# Nanobody mutants against a BLUF domain-containing protein

Target, a BLUF domain-containing protein from Planctomycetia: MYQRILYTSRATNQISLRNVYDIIHTAHSHNNTLGITGALLFMDGYFIQMLEGLPIAVQTRFARIQRDRRHYDINVRIDEQTTSLAFPLEFMALRAGAEIDPDVLREHRYEPGLPADRYDGEQIKSFMMSCFAEPVLA

Starting nanobody, numbered sequentially along the chain: QVKLEESGGGLVQAGGSLRLSCAASGRTFSINEMGWFRQTPGKERELVAAISMFDGRTHYADSVKGRFTISRDNAKSTVYLQMNSLKPEDTAVYYCAAKDILTGETYWGPGTQVTVSS

Predicted structure:
Amino acid sequence: MYQRILYTSRATNQISLRNVYDIIHTAHSHNNTLGITGALLFMDGYFIQMLEGLPIAVQTRFARIQRDRRHYDINVRIDEQTTSLAFPLEFMALRAGAEIDPDVLREHRYEPGLPADRYDGEQIKSFMMSCFAEPVLA
Amino acid sequence: QVKLEESGGGLVQAGGSLRLSCAASGRTFSINEMGWFRQTPGKERELVAAISMFDGRTHYADSVKGRFTISRDNAKSTVYLQMNSLKPEDTAVYYCAAKDILTGETYWGPGTQVTVSS
């Protein structure tokens, strides 16, 4: 049984796509030992992230994410148990807004920050899955 | 700037195999995905296979699934396309492509001819 957390947050103006890429790239280089998988979107100054794995690992990682001063307004949109992974086998898939198919943005009626009064957690999960459904080159 | 150089194309009999290579050089740190397209005269380029240089996730066109395998060597900034069980309809110019996550630019190689005779 896995835990899935999906959250949105707002990046501080001190964080950039280059910074995000370097952080995740370095983590891939140092090997992921926590057994956490997922996906991260960095779009319009917001993070949208899904974390999946064993509950203790996910909870430990999310506690660190909540203390990270490089983002704020952290809003948990999904917190559930699951028997399957939406983003299996890799530390963290990563895409930035420029890599997202405009048709996916239109189909999901994307708005920066995915406001909670207009998007529920399942809509955001569906949006994330669509953002990663095709390779960036397609 | 990023430069792509392909190798490994040529003439092969139907049922045979070829392995294409594409080496990226220059400012390659931010290349997030690389892959192969192919084009026959009079048609649009089509994506054949792609691999994330970031997490290794692969994608294949339906017409090549089970026959082609894309792989990567991040230390050399190189991707490979192993093409097995080749068919005459695989005949095309094959282009390497690379996507830069920081700039959004797509870089293209000059292309290599693959010809599969029956």
């Amino acid at each position: 049984m896995y835990q899935r957390i999906l959250y949105t947050s707002r990046a501080t103006n001190q964080i950039s796509l280059r910074n995000v890429y370097d952080i995740i790239h370095t983590a891939h280089s140092h090997n992921n030992t926590l057994g956490i998988t997922g996906a991260l979107l960095f779009m319009d100054g917001y993070f949208i992230q899904m974390l999946e794995g064993l509950p203790i690992a996910v909870q430990t990682r999310f506690a660190r994410i909540q203390r990270d001063r490089r983002h704020y307004d952290i809003n948990v949109r999904i917190d559930e148990q699951t028997t399957s992974l939406a983003f299996p086998l890799e530390f963290m898939a990563l895409r930035a807004g420029a890599e997202i198919d405009p048709d996916v943005l239109r189909e999901h009626r994307y708005e920066p920050g995915l406001p909670a009064d207009r998007y529920d957690g399942e809509q955001i999960k569906s949006f994330m899955m669509s953002c990663f459904a095709e390779p960036v080159l397609a | 700037q990023v430069k792509l150089e392909e190798s490994g194309g040529g003439l092969v009999q139907a049922g045979g195999s070829l392995r294409l290579s594409c080496a990226a050089s220059g400012r390659t740190f931010s290349i997030n995905e690389m892959g192969w397209f192919r084009q026959t005269p009079g048609k649009e380029r089509e994506l054949v296979a792609a691999i994330s240089m970031f997490d290794g996730r692969t994608h294949y066109a339906d017409s090549v699934k089970g026959r082609f395998t894309i792989s990567r060597d991040n230390a050399k900034s190189t991707v490979y396309l192993q093409m097995n069980s080749l068919k005459p309809e695989d005949t095309a110019v094959y282009y390497c492509a690379a996507k830069d996550i920081l700039t959004g630019e797509t870089y293209w190689g000059p292309g290599t001819q693959v010809t599969v005779s029956s």

All structures, and all judgments of whether an edit raises, lowers or preserves binding, are computed rather than measured.

1. In the S30D, G35D mutant, predicted binding is weaker than in the parent, here the starting nanobody. Ser30 and Gly35, both in CDR1, only graze the target's Tyr21 and Leu137, respectively. The mutant has no reliable pose, so the cause is uncertain, but a carboxylate probably sits poorly beside the nonpolar Leu137.

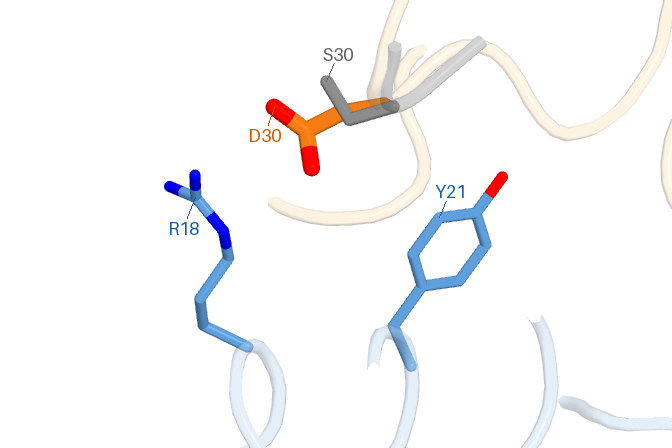
S30D overlaid on the parent's pose near target Arg18 and Tyr21, with the old side chain gray, the new one orange and target residues blue. Dashes in these pictures mark polar contacts in a single prediction; the discussion ignores those that don't recur across predictions.

2. The D55F, I101Y mutant is set against the parent, and its modelled binding is inferior. Asp55 in CDR2 has only marginal contacts, while Ile101 in CDR3 packs against the target's Tyr21, Leu94 and Glu99. No dependable pose emerges, leaving it open whether the bulk at 55 or the hydroxyl-bearing ring at 101 is responsible.

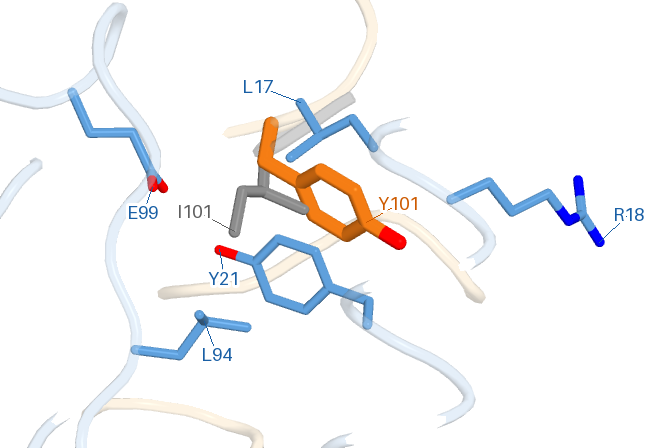
I101Y with target Leu17, Arg18, Tyr21, Leu94 and Glu99.

3. Predictions place G35L, F54D below the parent. Phe54 in CDR2 lies against the target's Tyr21, Ile24, His25, His28 and Leu94, and aspartate would put a charge on that largely aromatic and aliphatic patch. Leucine at 35 may also crowd the target's Leu137. Both are inferences, as the mutant cannot be placed with confidence.

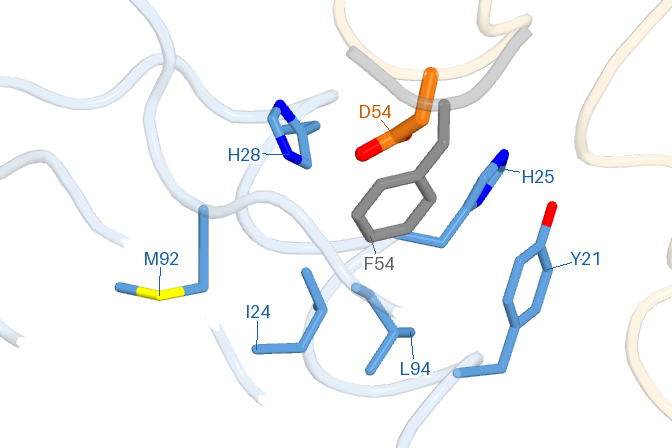
F54D overlaid on the parent's pose, with target Tyr21, Ile24, His25, His28 and Leu94.

4. With S30G and L102K, the expected bond with the target is weaker than the parent's. Ser30 makes little contact, but Leu102 in CDR3 rests on the target's Leu17 and Arg18. The mutant's pose is uncertain. Lysine plausibly sacrifices nonpolar packing while bringing a positive charge up to that arginine.

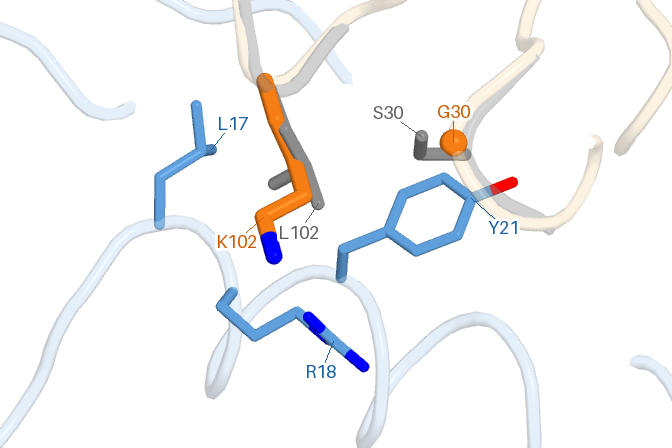
L102K and S30G overlaid on the parent's pose, with target Leu17, Arg18 and Tyr21.

5. The F29D, I101F mutant proves superior to the parent in predicted binding. In CDR1, Phe29 packs on the target's Tyr21 and His25 and hydrogen-bonds to Tyr21 through its backbone; Asp29 trades these for a salt bridge with the target's Arg18. Phe101 keeps the contacts with Tyr21 and Glu99 and meets Leu17 in place of Leu94. Either the charge pairing or the broader nonpolar side chain could explain the gain. This mutant becomes the parent.

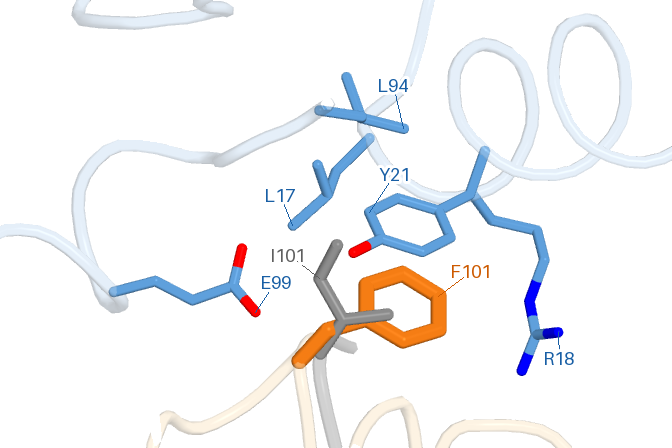
I101F with target Leu17, Arg18, Tyr21, Leu94 and Glu99.

6. Computation puts E33V, G35M far below the parent. Glu33 in CDR1 packs along the target's Pro135, Val136 and Leu137 and hydrogen-bonds to the backbone of the last two. Valine's side chain cannot make those bonds, and methionine adds bulk where Gly35 has none. Either could explain why no convincing pose is found.

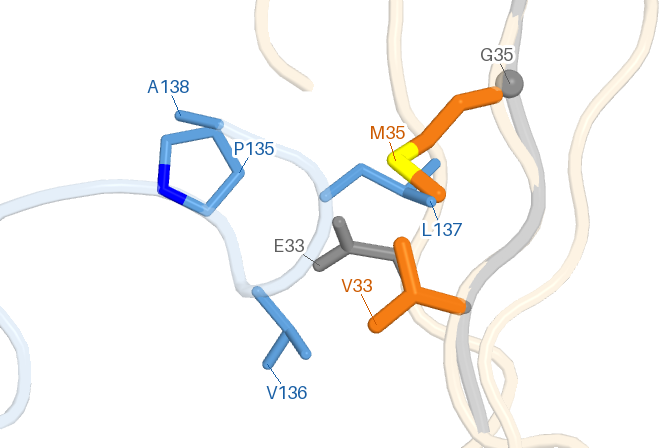
E33V and G35M overlaid on the parent's pose, with target Pro135, Val136, Leu137 and Ala138.

7. In the F54Y, G104R mutant, modelled binding is much weaker than in the parent. Phe54 now packs on the target's Ile24, His25 and His28, while Gly104 in CDR3 just brushes the target's Ala98. The added hydroxyl may not fit the patch, or arginine may disturb a loop that relies on glycine's flexibility. Without a trustworthy pose, the two cannot be told apart.

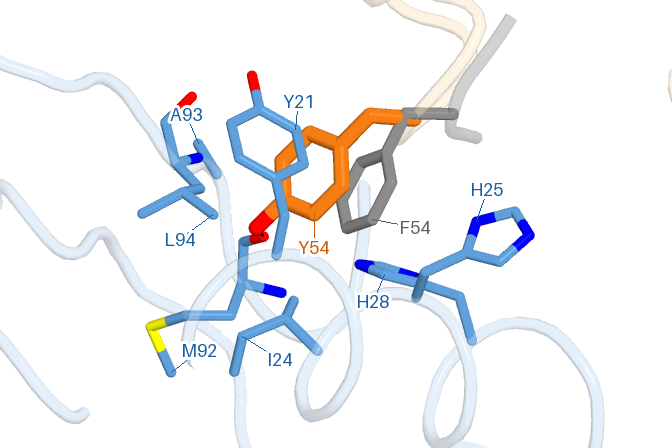
F54Y with target Tyr21, Ile24, His25, His28 and Leu94.

8. Set against the parent, M34Y, A50F is predicted to be greatly inferior. Met34 in CDR1 and Ala50 in CDR2 lightly touch the target's Leu137, and Ala50 also its Pro135. The mutant has no settled pose. Light contact need not mean spare room: a ring at 50 may obstruct this target segment, and residue 34 usually points into a nanobody's core.

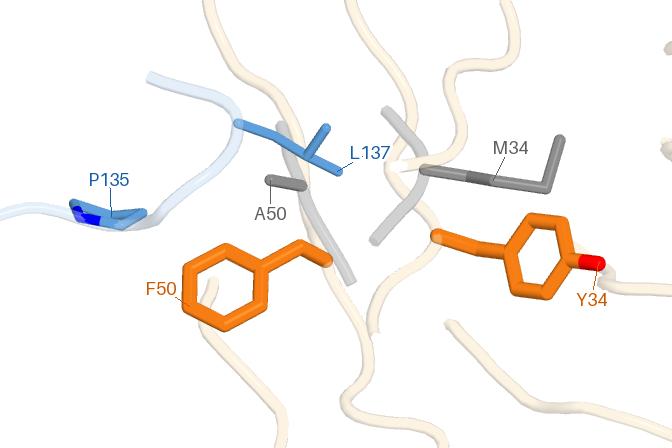
A50F and M34Y with target Pro135 and Leu137.

9. The computed ranking places N32G, A97S below the parent. Asn32 in CDR1 hydrogen-bonds to the target's Glu99, which Gly32 scarcely reaches. Ser97 in CDR3 packs on the target's Leu137 as alanine does, and the binder's Asp55 gains contact with the target's His28. The lost hydrogen bond is the likeliest cost, though serine's polarity may contribute.

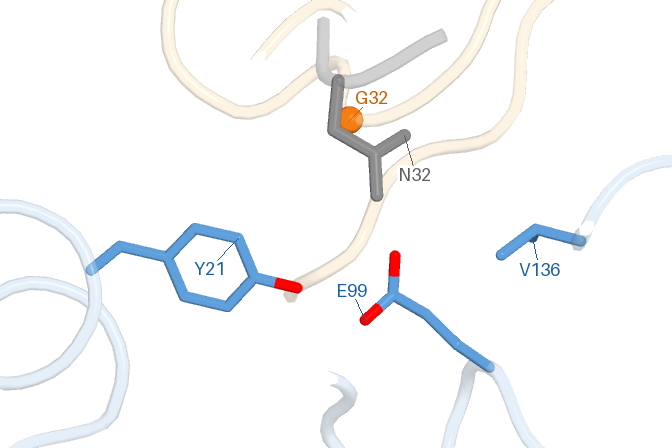
N32G with target Tyr21, Glu99 and Val136.

10. With G35I and A97T, the predicted bond is far weaker than the parent's. The binder's Gly35 and Ala97 both border the target's Leu137, and both replacements are larger and beta-branched. No reliable pose results, which would fit a recess for Leu137 that needs small residues lining it.

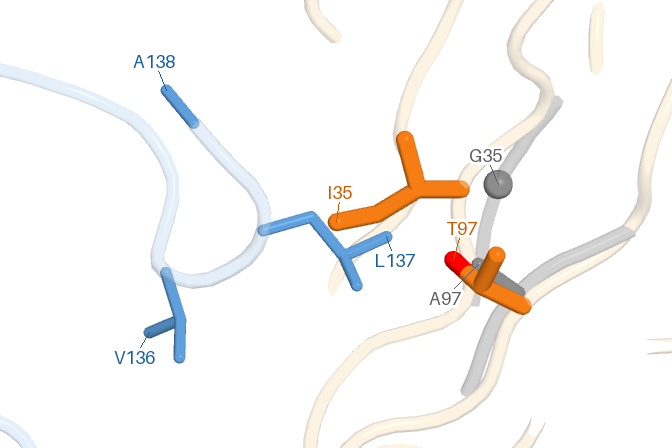
A97T and G35I overlaid on the parent's pose, with target Val136, Leu137 and Ala138.

11. Compared with the parent, F54L, D55S shows superior modelled binding. Leu54 keeps contact with the target's His25, gives up Ile24, adds Tyr21 and Leu94, and hydrogen-bonds to His28 through its backbone. Asp55 sits close to the like-charged target Glu90, whereas neutral Ser55 packs against it, presumably relieving repulsion. Elsewhere, the binder's Ile31 gains a backbone hydrogen bond to Tyr21, and its Phe101 reaches the target's Arg95. Both edits are carried forward.

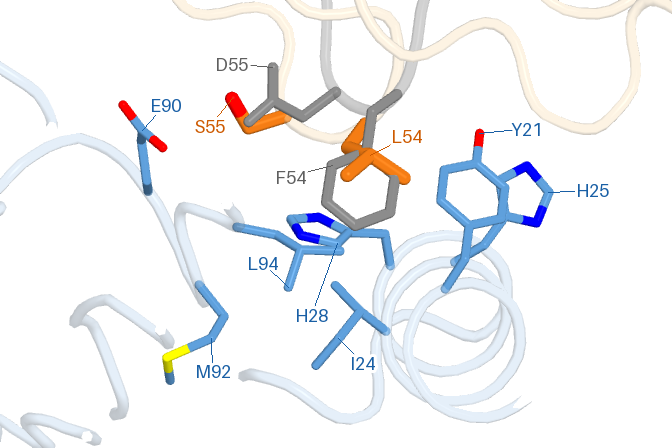
F54L and D55S with target Tyr21, His25, His28, Glu90 and Leu94.

12. Predictions rank S30A, F101N far below the parent. Ser30 remains peripheral, but Phe101 now spans the target's Leu17, Tyr21, Leu94, Arg95, Ala96 and Glu99. The mutant cannot be positioned reliably, probably because a small polar amide is a poor substitute for a ring covering so much surface.

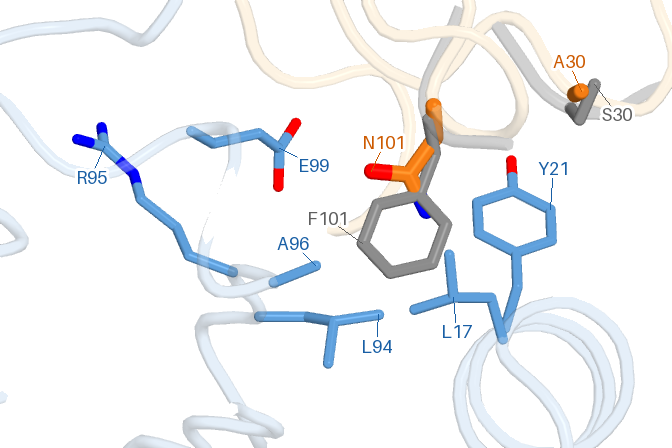
F101N and S30A overlaid on the parent's pose, with target Leu17, Tyr21, Leu94, Arg95, Ala96 and Glu99.

13. In the D29E, S55Y mutant, expected binding is weaker than in the parent. The longer Glu29 has a backbone hydrogen bond to the target's Arg18 in place of the salt bridge. Tyr55 leaves the target's Glu90 to pack on Ile24, His28, Met92 and Ala93, hydrogen-bonding to the Met92 backbone. Meanwhile the binder's Ile31 loses its bond to Tyr21, Leu54 loses Leu94 and Phe101 loses Arg95. The new ring's contacts apparently do not repay these losses.

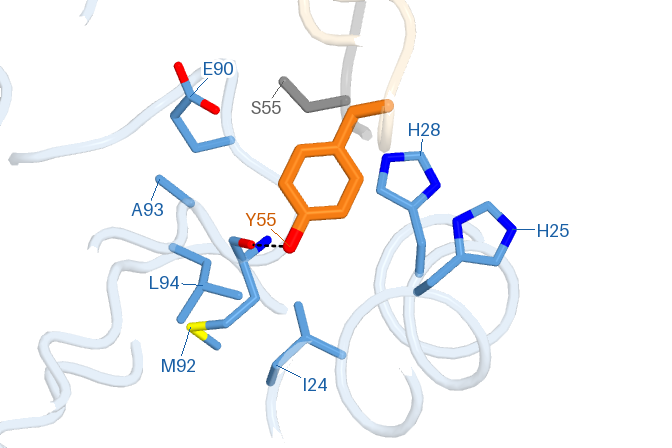
S55Y with target Ile24, His28, Glu90, Met92 and Ala93.

14. The E33D, F101G mutant is far inferior to the parent in computed binding. Aspartate keeps the charge of Glu33 but may be too short to reach the backbone of the target's Val136 and Leu137. Glycine removes the ring that covers the target's Leu17, Tyr21 and their neighbours. No credible pose is obtained, and either edit could be enough.

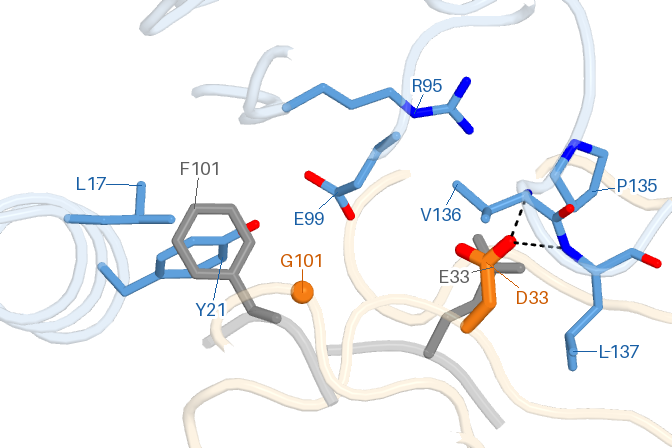
F101G and E33D with target Leu17, Tyr21, Glu99, Pro135, Val136 and Leu137.

15. Modelling places S55G, K99S above the parent. Gly55 gives up serine's packing on the target's Glu90 and only skims His28. In CDR3, Lys99 packs on the target's Val136, while Ser99 merely grazes the target's Glu99, Val136 and Leu137. The binder's Leu54 gains packing on His28. The contacts do not fully explain the gain, though smaller side chains may let the loops settle better. Both edits are kept.

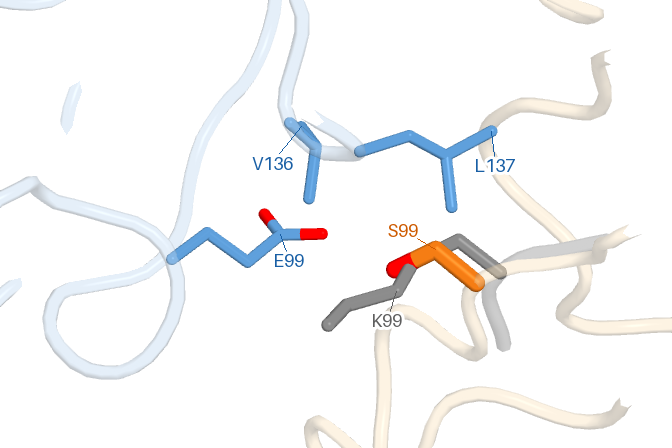
K99S with target Glu99, Val136 and Leu137.

Mutant 15 is the best design overall, carrying F29D, F54L, D55G, K99S and I101F. It has a confidently modelled interface and is predicted to bind far better than the starting nanobody.

Final sequence: QVKLEESGGGLVQAGGSLRLSCAASGRTDSINEMGWFRQTPGKERELVAAISMLGGRTHYADSVKGRFTISRDNAKSTVYLQMNSLKPEDTAVYYCAASDFLTGETYWGPGTQVTVSS

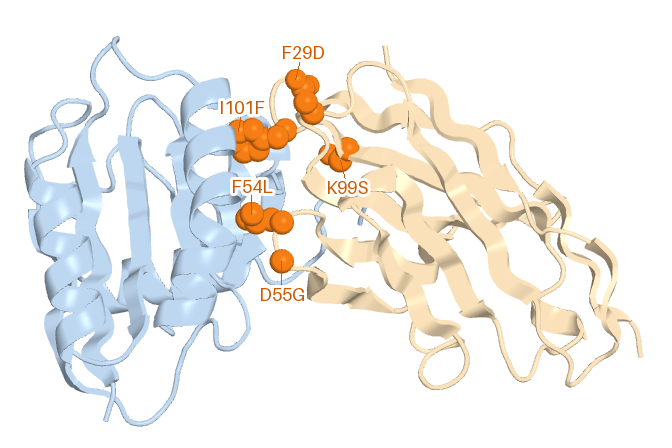
The final complex, with the target pale blue, the binder pale orange and side chains that differ from the start as orange spheres.

Because the edits come in pairs, preferences at single positions are inferred. The predictions favor nonpolar side chains on the target's helix and adjoining strand: binder Phe101 across Leu17, Tyr21 and Leu94 to Ala96, Leu102 on Leu17 and Arg18, and Leu54 on His25, His28 and Leu94. Mutants with polar or charged replacements at these positions fare worse, even when the replacement is tyrosine.

Around this core, the favored polar partners are binder Asp29 for the target's Arg18, Asn32 for its Glu99, Arg57 in a salt bridge with its Glu90, and the Ile31 backbone for its Tyr21. Binder position 55 does best small and uncharged, avoiding both an acid near Glu90 and an aromatic ring. Serine is accommodated at binder position 99.

For the target's tail, Pro135 to Ala138, the predictions favor keeping the binder's Glu33 to hydrogen-bond to the backbone, with His59 and framework residues Phe37 and Leu47 packing alongside. The binder's Gly35, Ala50 and Ala97 are best left small, since every mutant that enlarges one of them is predicted to bind less well.